Client: The target has a phenylalanine in a loop, just after a glutamate and close to a helix. What can a nanobody do with that surface?

Consultant: An aromatic ring offers packing, while its polar neighbours offer hydrogen bonds. All structures and binding effects here are computed, not measured. What are the sequences?

Client: The target is a response regulatory domain-containing protein from an unclassified Halobacteriovorax: MKFSGKMVLVVDDDERFIRLMKLYLEELDLIVESCESLKETYEVLDTYSPDLVLLDLNMTNEFGGEFLVLRNENKKLKKIPVCICSANQDYMIAKTVIDLGVNDYIVKPVEKDLLLKKVSKILKRSEV

The starting nanobody, numbered sequentially rather than by an antibody scheme, is: QVQLVESGGGLVQAGGSLRLSCAASGRSFIIYLSGWFRQAPGKEREFVAAIIVRVGSTYYADSVKGRFTISRDNAKNTVYLQMNSLKPEDTAVYYCAAYVRDLDTPSPRSRLYWGQGTQVTVSS

Here is the predicted structure of the unmutated complex.
């Protein structure tokens, strides 16, 4: 249940959502960092490797799915699990991006118990 | 407002080829992702192919890899699906989809647009 020392990177330009994710994921003893753009995300990933990326597809003037393309072409980044967090109206595109190698998808608004269950499942798999 | 119009469907014998087109029209918009989905009678709509516009990377369902090619003409805002070595199991209505930011709205968020579909029938 606890994942002390593991890190989740939240990529989303919604500051209230980021604060909510920090609150929820602290129950798993996770370190939560955030990025509000893909540019910032690439800079952070040059510095450290998170154990999970929570990725929003629909950021201001950006399509978050471009991260998945670059991730799949980069041997180091491809090892990092990705869970999509996106608004309900993007469901069909979420099914498409699952075929691009994401580990799971969560529809906003995010329910705490579902988030913790899905994040725990992903992090347990990386420990095997 | 943004509209997607498919063309190029029809009847073809197994082993043949078809090229689908999907033209995007509207006043002012940006397309981030274009793709093709298909739906056979009694089945759920399934992913076929996608292209991420800015980086040019392409992705395919396993069932069509090596036979189908997605491509794009950015000047015409048109995405194509070249379908070779067609099989009867490729018979379906093919839908164009695009993830588009409509610049004529106050919202900065993109959304998914769908075409009306075009029928592809592959006879044995």
């Amino acid at each position: 249940m606890k994942f002390s020392g593991k890190m989740v990177l939240v990529v989303d330009d919604d500051e209230r959502f980021i604060r909510l994710m920090k609150l929820y994921l602290e129950e798993l003893d996770l370190i939560v960092e955030s990025c509000e753009s893909l540019k910032e995300t690439y800079e952070v990933l040059d510095t450290y490797s998170p154990d999970l990326v929570l990725l929003d597809l629909n950021m201001t003037n950006e399509f978050g799915g471009e991260f998945l393309v670059l991730r799949n072409e980069n041997k180091k980044l491809k090892k990092i699990p990705v869970c999509i967090c996106s608004a309900n109206q993007d469901y069909m595109i979420a099914k498409t991006v699952i075929d691009l190698g994401v580990n799971d998808y969560i529809v906003k608004p995010v329910e705490k118990d579902l988030l913790l269950k899905k994040v725990s499942k992903i992090l347990k798999r990386s420990e095997v | 407002q943004v509209q997607l119009v498919e063309s190029g469907g029809g009847l073809v014998q197994a082993g043949g080829s078809l090229r689908l087109s999907c033209a995007a029209s509207g006043r002012s918009f940006i397309i981030y992702l274009s793709g093709w989905f298909r739906q056979a009678p009694g089945k759920e709509r399934e992913f076929v192919a996608a292209i991420i516009v800015r980086v040019g990377s392409t992705y395919y369902a396993d069932s069509v890899k090596g036979r189908f090619t997605i491509s794009r003409d950015n000047a015409k805002n048109t995405v194509y699906l070249q379908m070779n070595s067609l099989k009867p199991e490729d018979t379906a209505v093919y839908y164009c989809a695009a993830y588009v930011r409509d610049l004529d709205t106050p919202s900065p968020r993109s959304r998914l647009y769908w075409g009306q579909g075009t029928q592809v029938t592959v006879s044995s």

Each mutation goes into the best design so far, the parent. Would the Y59F variant bind less well than the start?

Consultant: No, it is predicted to bind better and becomes the parent. The start has no reliable docked position, whereas F59, in CDR2, settles against target L100. Losing the hydroxyl may suit that greasy neighbour, though there are no earlier contacts to compare.

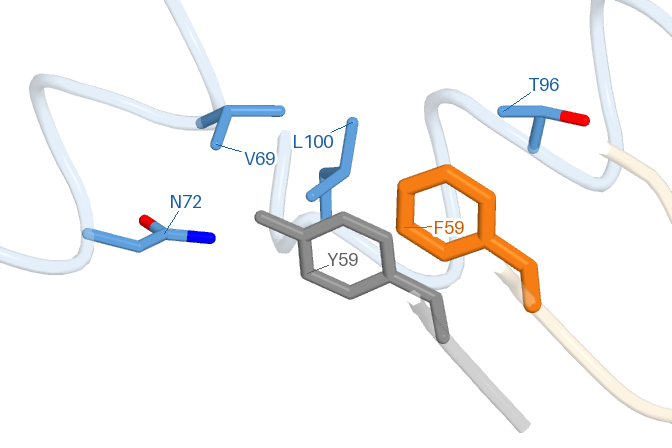
Y59F near target V69, N72, T96 and L100, with the old side chain gray, the new one orange and target residues blue. Only one of the repeated predictions is pictured each time, with dashes for its possible hydrogen bonds; the text goes by what most predictions agree on, which may be fewer bonds.

Client: Judge L112I, in CDR3: does binding drop?

Consultant: No, predicted binding holds steady, so leucine stays. Both isomers touch target D90 and M92, and isoleucine adds I93. Other contacts form, but binder R101 loses its hydrogen bond to target N61, so the changes may cancel.

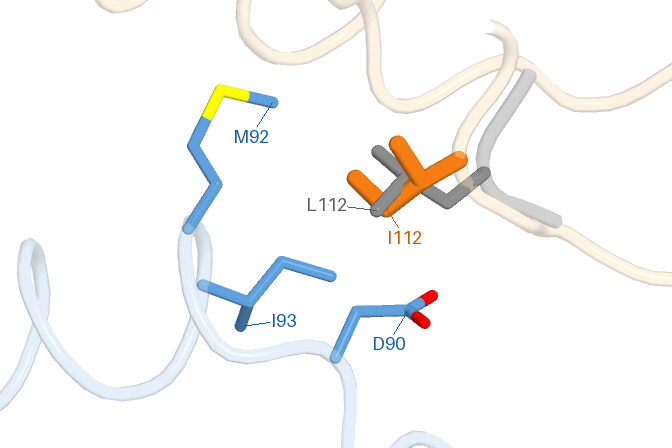
L112I with target D90, M92 and I93.

Client: Does R109G improve affinity?

Consultant: No, predicted affinity is steady, and arginine remains. This CDR3 side chain rests on target N58, which glycine only grazes. Binder S110 gains a hydrogen bond to N58, perhaps compensating.

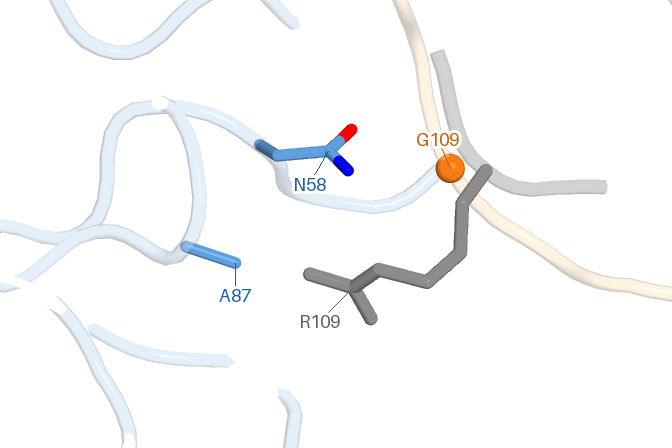
R109G with target N58 and A87.

Client: Would S110A, next door, bind less well than the parent?

Consultant: No, it should bind better by the prediction, and it is carried forward. Serine hardly reaches target N58, while alanine's backbone hydrogen-bonds to target N88, and binder L33 gains packing on target T96. A methyl cannot hydrogen-bond, so the benefit may lie in how the loop sits.

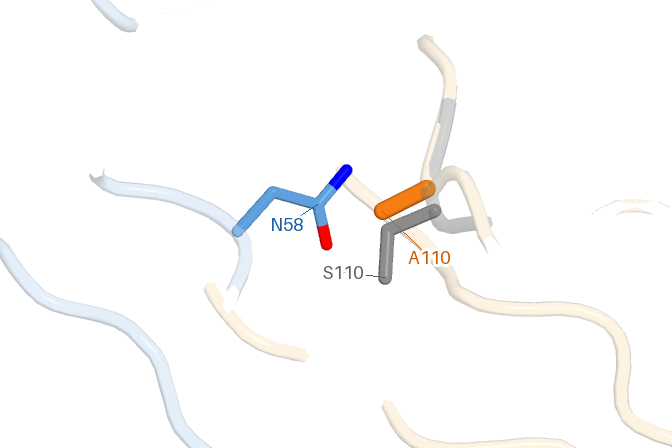
S110A with target N58.

Client: Judge Y32S, in CDR1: does binding fall?

Consultant: No, computed binding holds, and the parent is unchanged. Tyrosine lies against target E62 and the loop phenylalanine, F63; serine keeps only F63. Binder L33, A97 and Y99 also lose packing, so the contacts don't explain the even result.

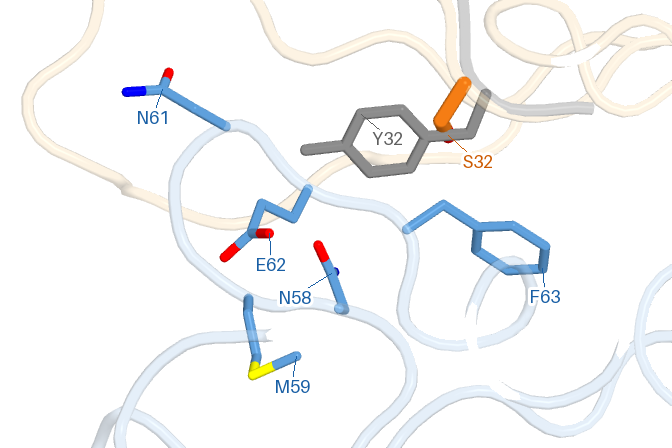
Y32S with target N58, M59, N61, E62 and F63.

Client: Does S57E, in CDR2, raise affinity?

Consultant: Yes, predicted affinity improves, making this the new parent. Serine and glutamate both touch target V69, and glutamate brings its negative charge near target E73, which would normally be unfavourable. The contacts leave this gain unexplained.

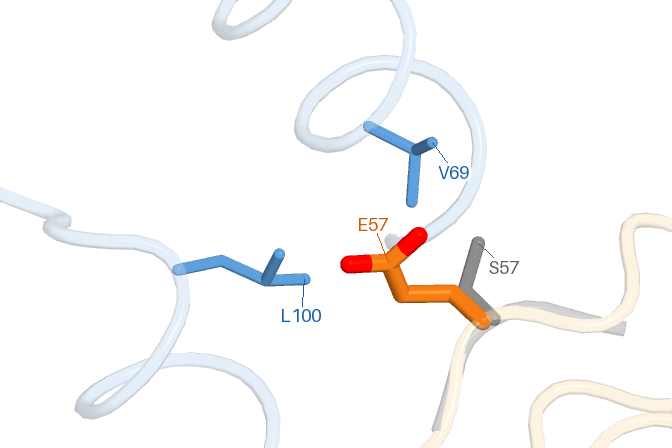
S57E with target V69 and L100.

Client: Would the A110L variant bind less well?

Consultant: No, about as well in the prediction, so alanine stays. In this parent the backbone at 110 bonds to target N58. Leucine preserves that and adds packing on N58 and F63. Contacts shift elsewhere: binder Y99 gains a hydrogen bond to target D90, for instance, while binder Y32 loses one to the target's E62 backbone. It looks like an even trade.

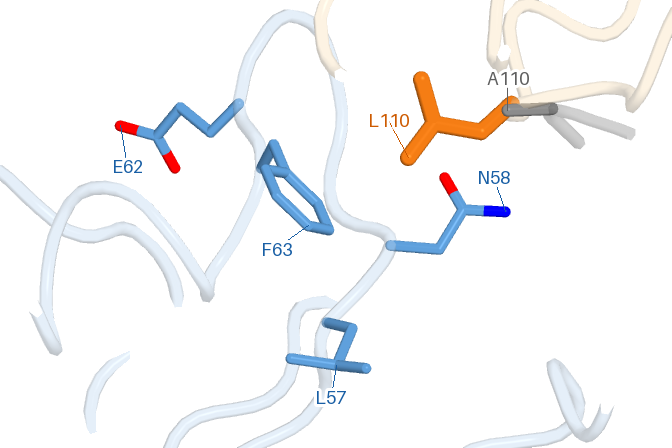
A110L with target L57, N58, E62 and F63.

Client: Judge Y32L: does binding drop?

Consultant: No, modelled binding is level, and tyrosine is kept. Here it hydrogen-bonds to the backbone of target N61 and E62 and packs against both, plus F63. Leucine retains only the E62 and F63 packing. Since serine is tolerated too, those bonds seem dispensable.

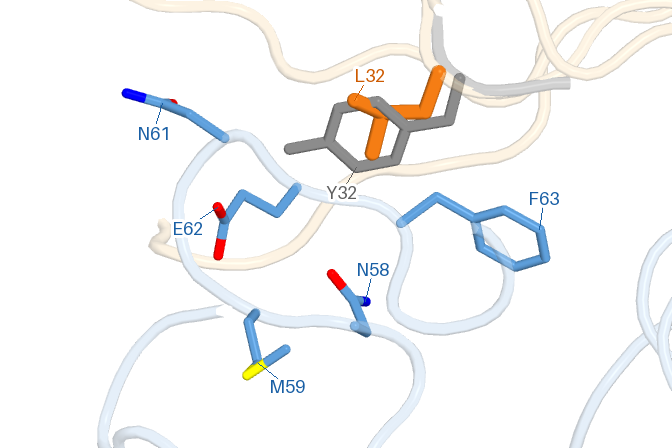
Y32L with target N58, M59, N61, E62 and F63.

Client: Does Y99V, in CDR3, improve affinity?

Consultant: No, predicted affinity drops sharply, and the mutation is discarded. Tyrosine hydrogen-bonds to target N58 and N88 and packs against F63, N88 and I93. With valine, no dependable pose emerges. A short, branched side chain probably cannot span those residues.

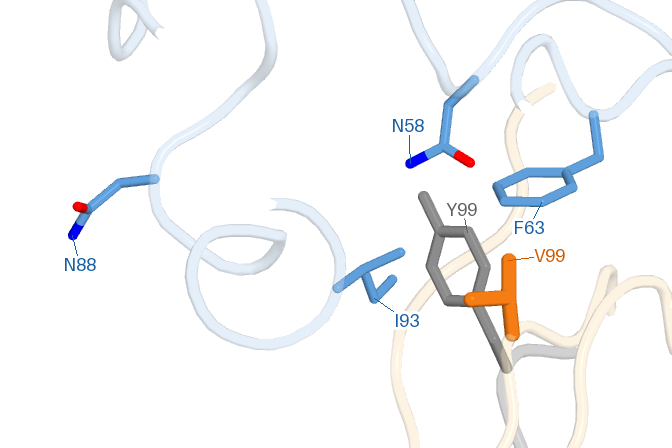
Y99V with target N58, F63, N88 and I93.

Client: Would I52A, in CDR2, bind less well than the parent?

Consultant: Yes, far less well by the prediction, so isoleucine stays. It touches target F63 and T96, bridging loop and helix, and the alanine variant cannot be placed with confidence. A methyl likely leaves that hydrophobic space unfilled.

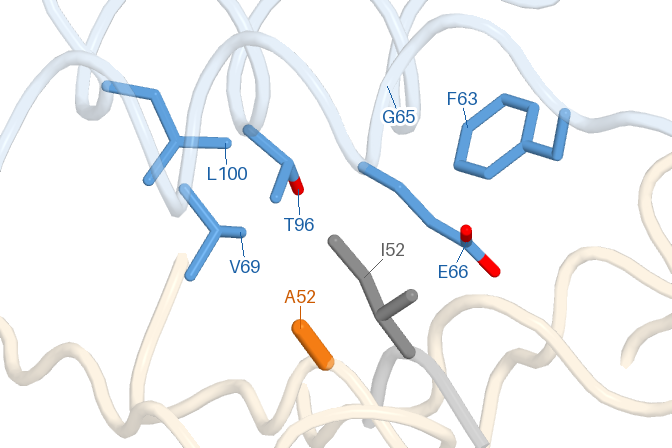
I52A with target F63, G65, E66, V69, T96 and L100.

Client: Judge Y99F: does binding drop?

Consultant: No, predicted binding climbs, and this variant becomes the parent. Phenylalanine gives up the hydrogen bonds to target N58 and N88 but packs against both, along with F63 and I93. Binder P108 also gains contact with target T60. Taken with valine, this suggests the ring matters, while the hydroxyl may not repay the cost of shedding water.

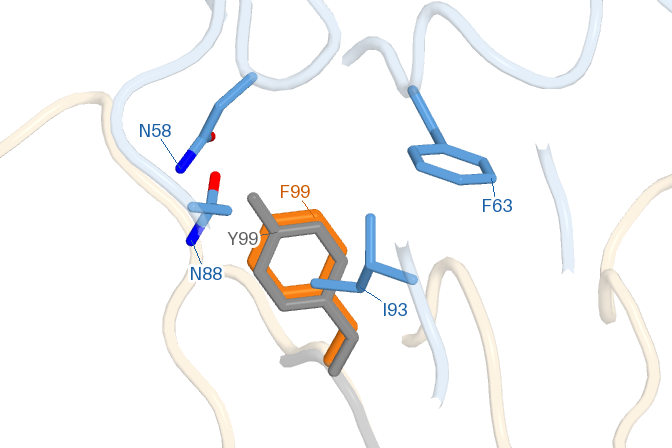
Y99F with target N58, F63, N88 and I93.

Client: Does A110L improve affinity in this parent?

Consultant: No, computed affinity falls steeply, so alanine remains. Leucine again keeps the backbone bond to target N58 and packs on N58 and F63, while binder I30 loses target N61 and binder Y32 loses its bond to E62. The same mutation is neutral alongside binder Y99. Perhaps leucine competes with binder F99 for those target residues, though the contacts don't establish why the penalty is so large.

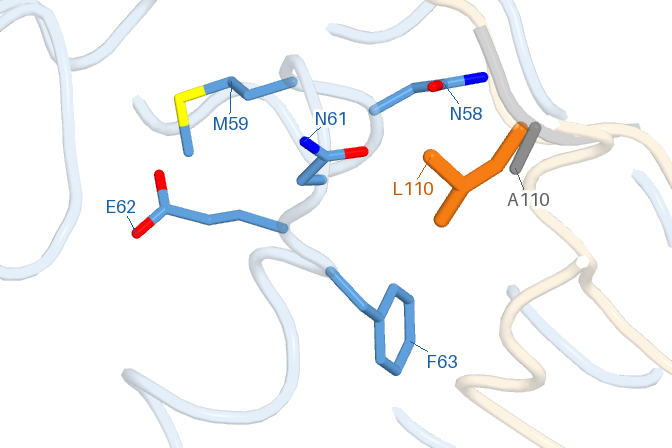
A110L with target N58, M59, N61, E62 and F63.

Client: Would A50V, in CDR2, bind less well?

Consultant: Yes, it is expected to bind less well and is not kept. Either residue touches target M92, but with valine, binder L33 loses target T96 and binder E57 loses target V69. The extra bulk may prop the surfaces apart.

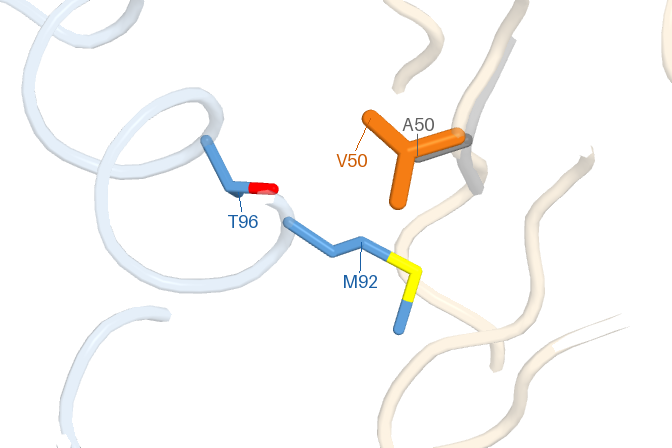
A50V with target M92 and T96.

Client: Judge A110G: does binding fall?

Consultant: No, predicted binding holds steady, and the parent stands. Glycine keeps the backbone bond to target N58, although binder F99 loses contact with target N88. The methyl appears to contribute little directly.

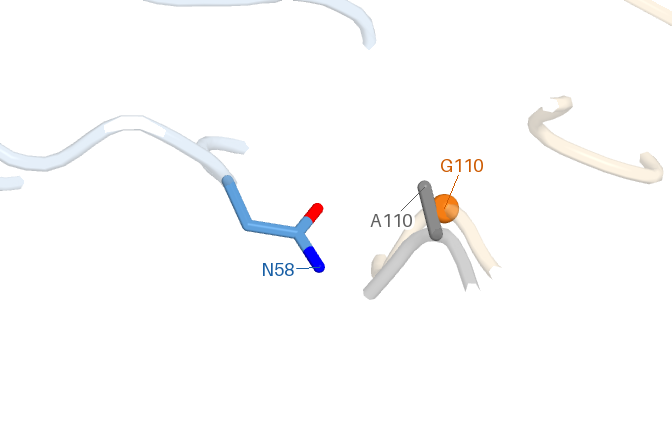
A110G with target N58.

Client: Does F59V improve affinity?

Consultant: No, predicted affinity drops, so phenylalanine stays. Its ring covers target T96, D99 and L100, whereas valine misses T96. A new salt bridge between binder R109 and target D56 does not make up the difference. This helix face seems to need a broad side chain.

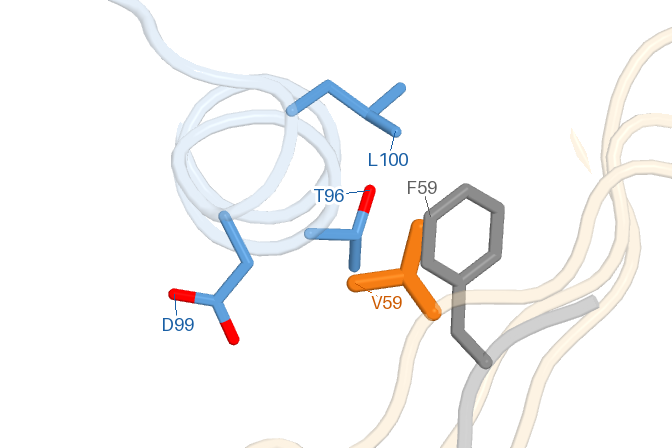
F59V with target T96, D99 and L100.

Client: Which design comes out best overall?

Consultant: The one carrying Y59F, S110A, S57E and Y99F. It is predicted to bind far better than the start, with a confidently modelled interface.

Its sequence is: QVQLVESGGGLVQAGGSLRLSCAASGRSFIIYLSGWFRQAPGKEREFVAAIIVRVGETFYADSVKGRFTISRDNAKNTVYLQMNSLKPEDTAVYYCAAFVRDLDTPSPRARLYWGQGTQVTVSS

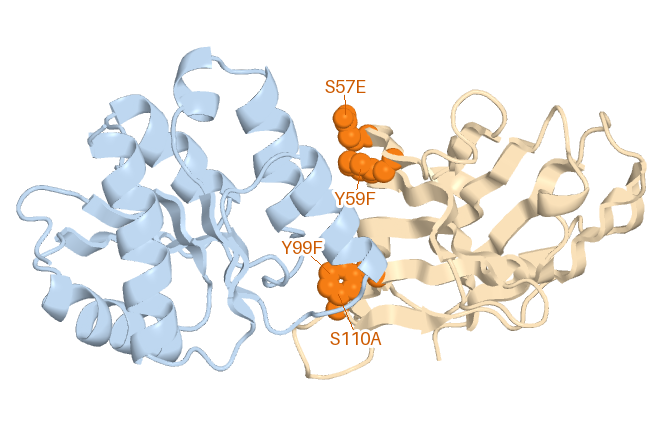
The whole final complex, with the target pale blue, the binder pale orange and side chains that differ from the start as orange spheres.

Client: What does this target want from a binder?

Consultant: The predictions favor hydrophobic cover for target F63 and the helix running from Y91 to L100. On the binder, that means phenylalanine at 99 between target F63 and I93, isoleucine's bulk at 52 against F63, and phenylalanine at 59 over target T96, D99 and L100. At both aromatic positions, phenylalanine outdoes tyrosine and valine.

They favor small residues at binder 50, facing target M92, and at 110, where alanine or glycine lets the backbone bond to target N58. Glutamate beats serine at binder 57, for unclear reasons, while 32, 109 and 112 tolerate the changes tried. Binder L33, F37 and F47 add helix packing, and binder R54 and R109 pair with target E66 and D13, though none of these contacts is shown to be essential.

By these predictions, avoid shrinking binder 52, 59 or 99, enlarging 50, or combining leucine at 110 with phenylalanine at 99.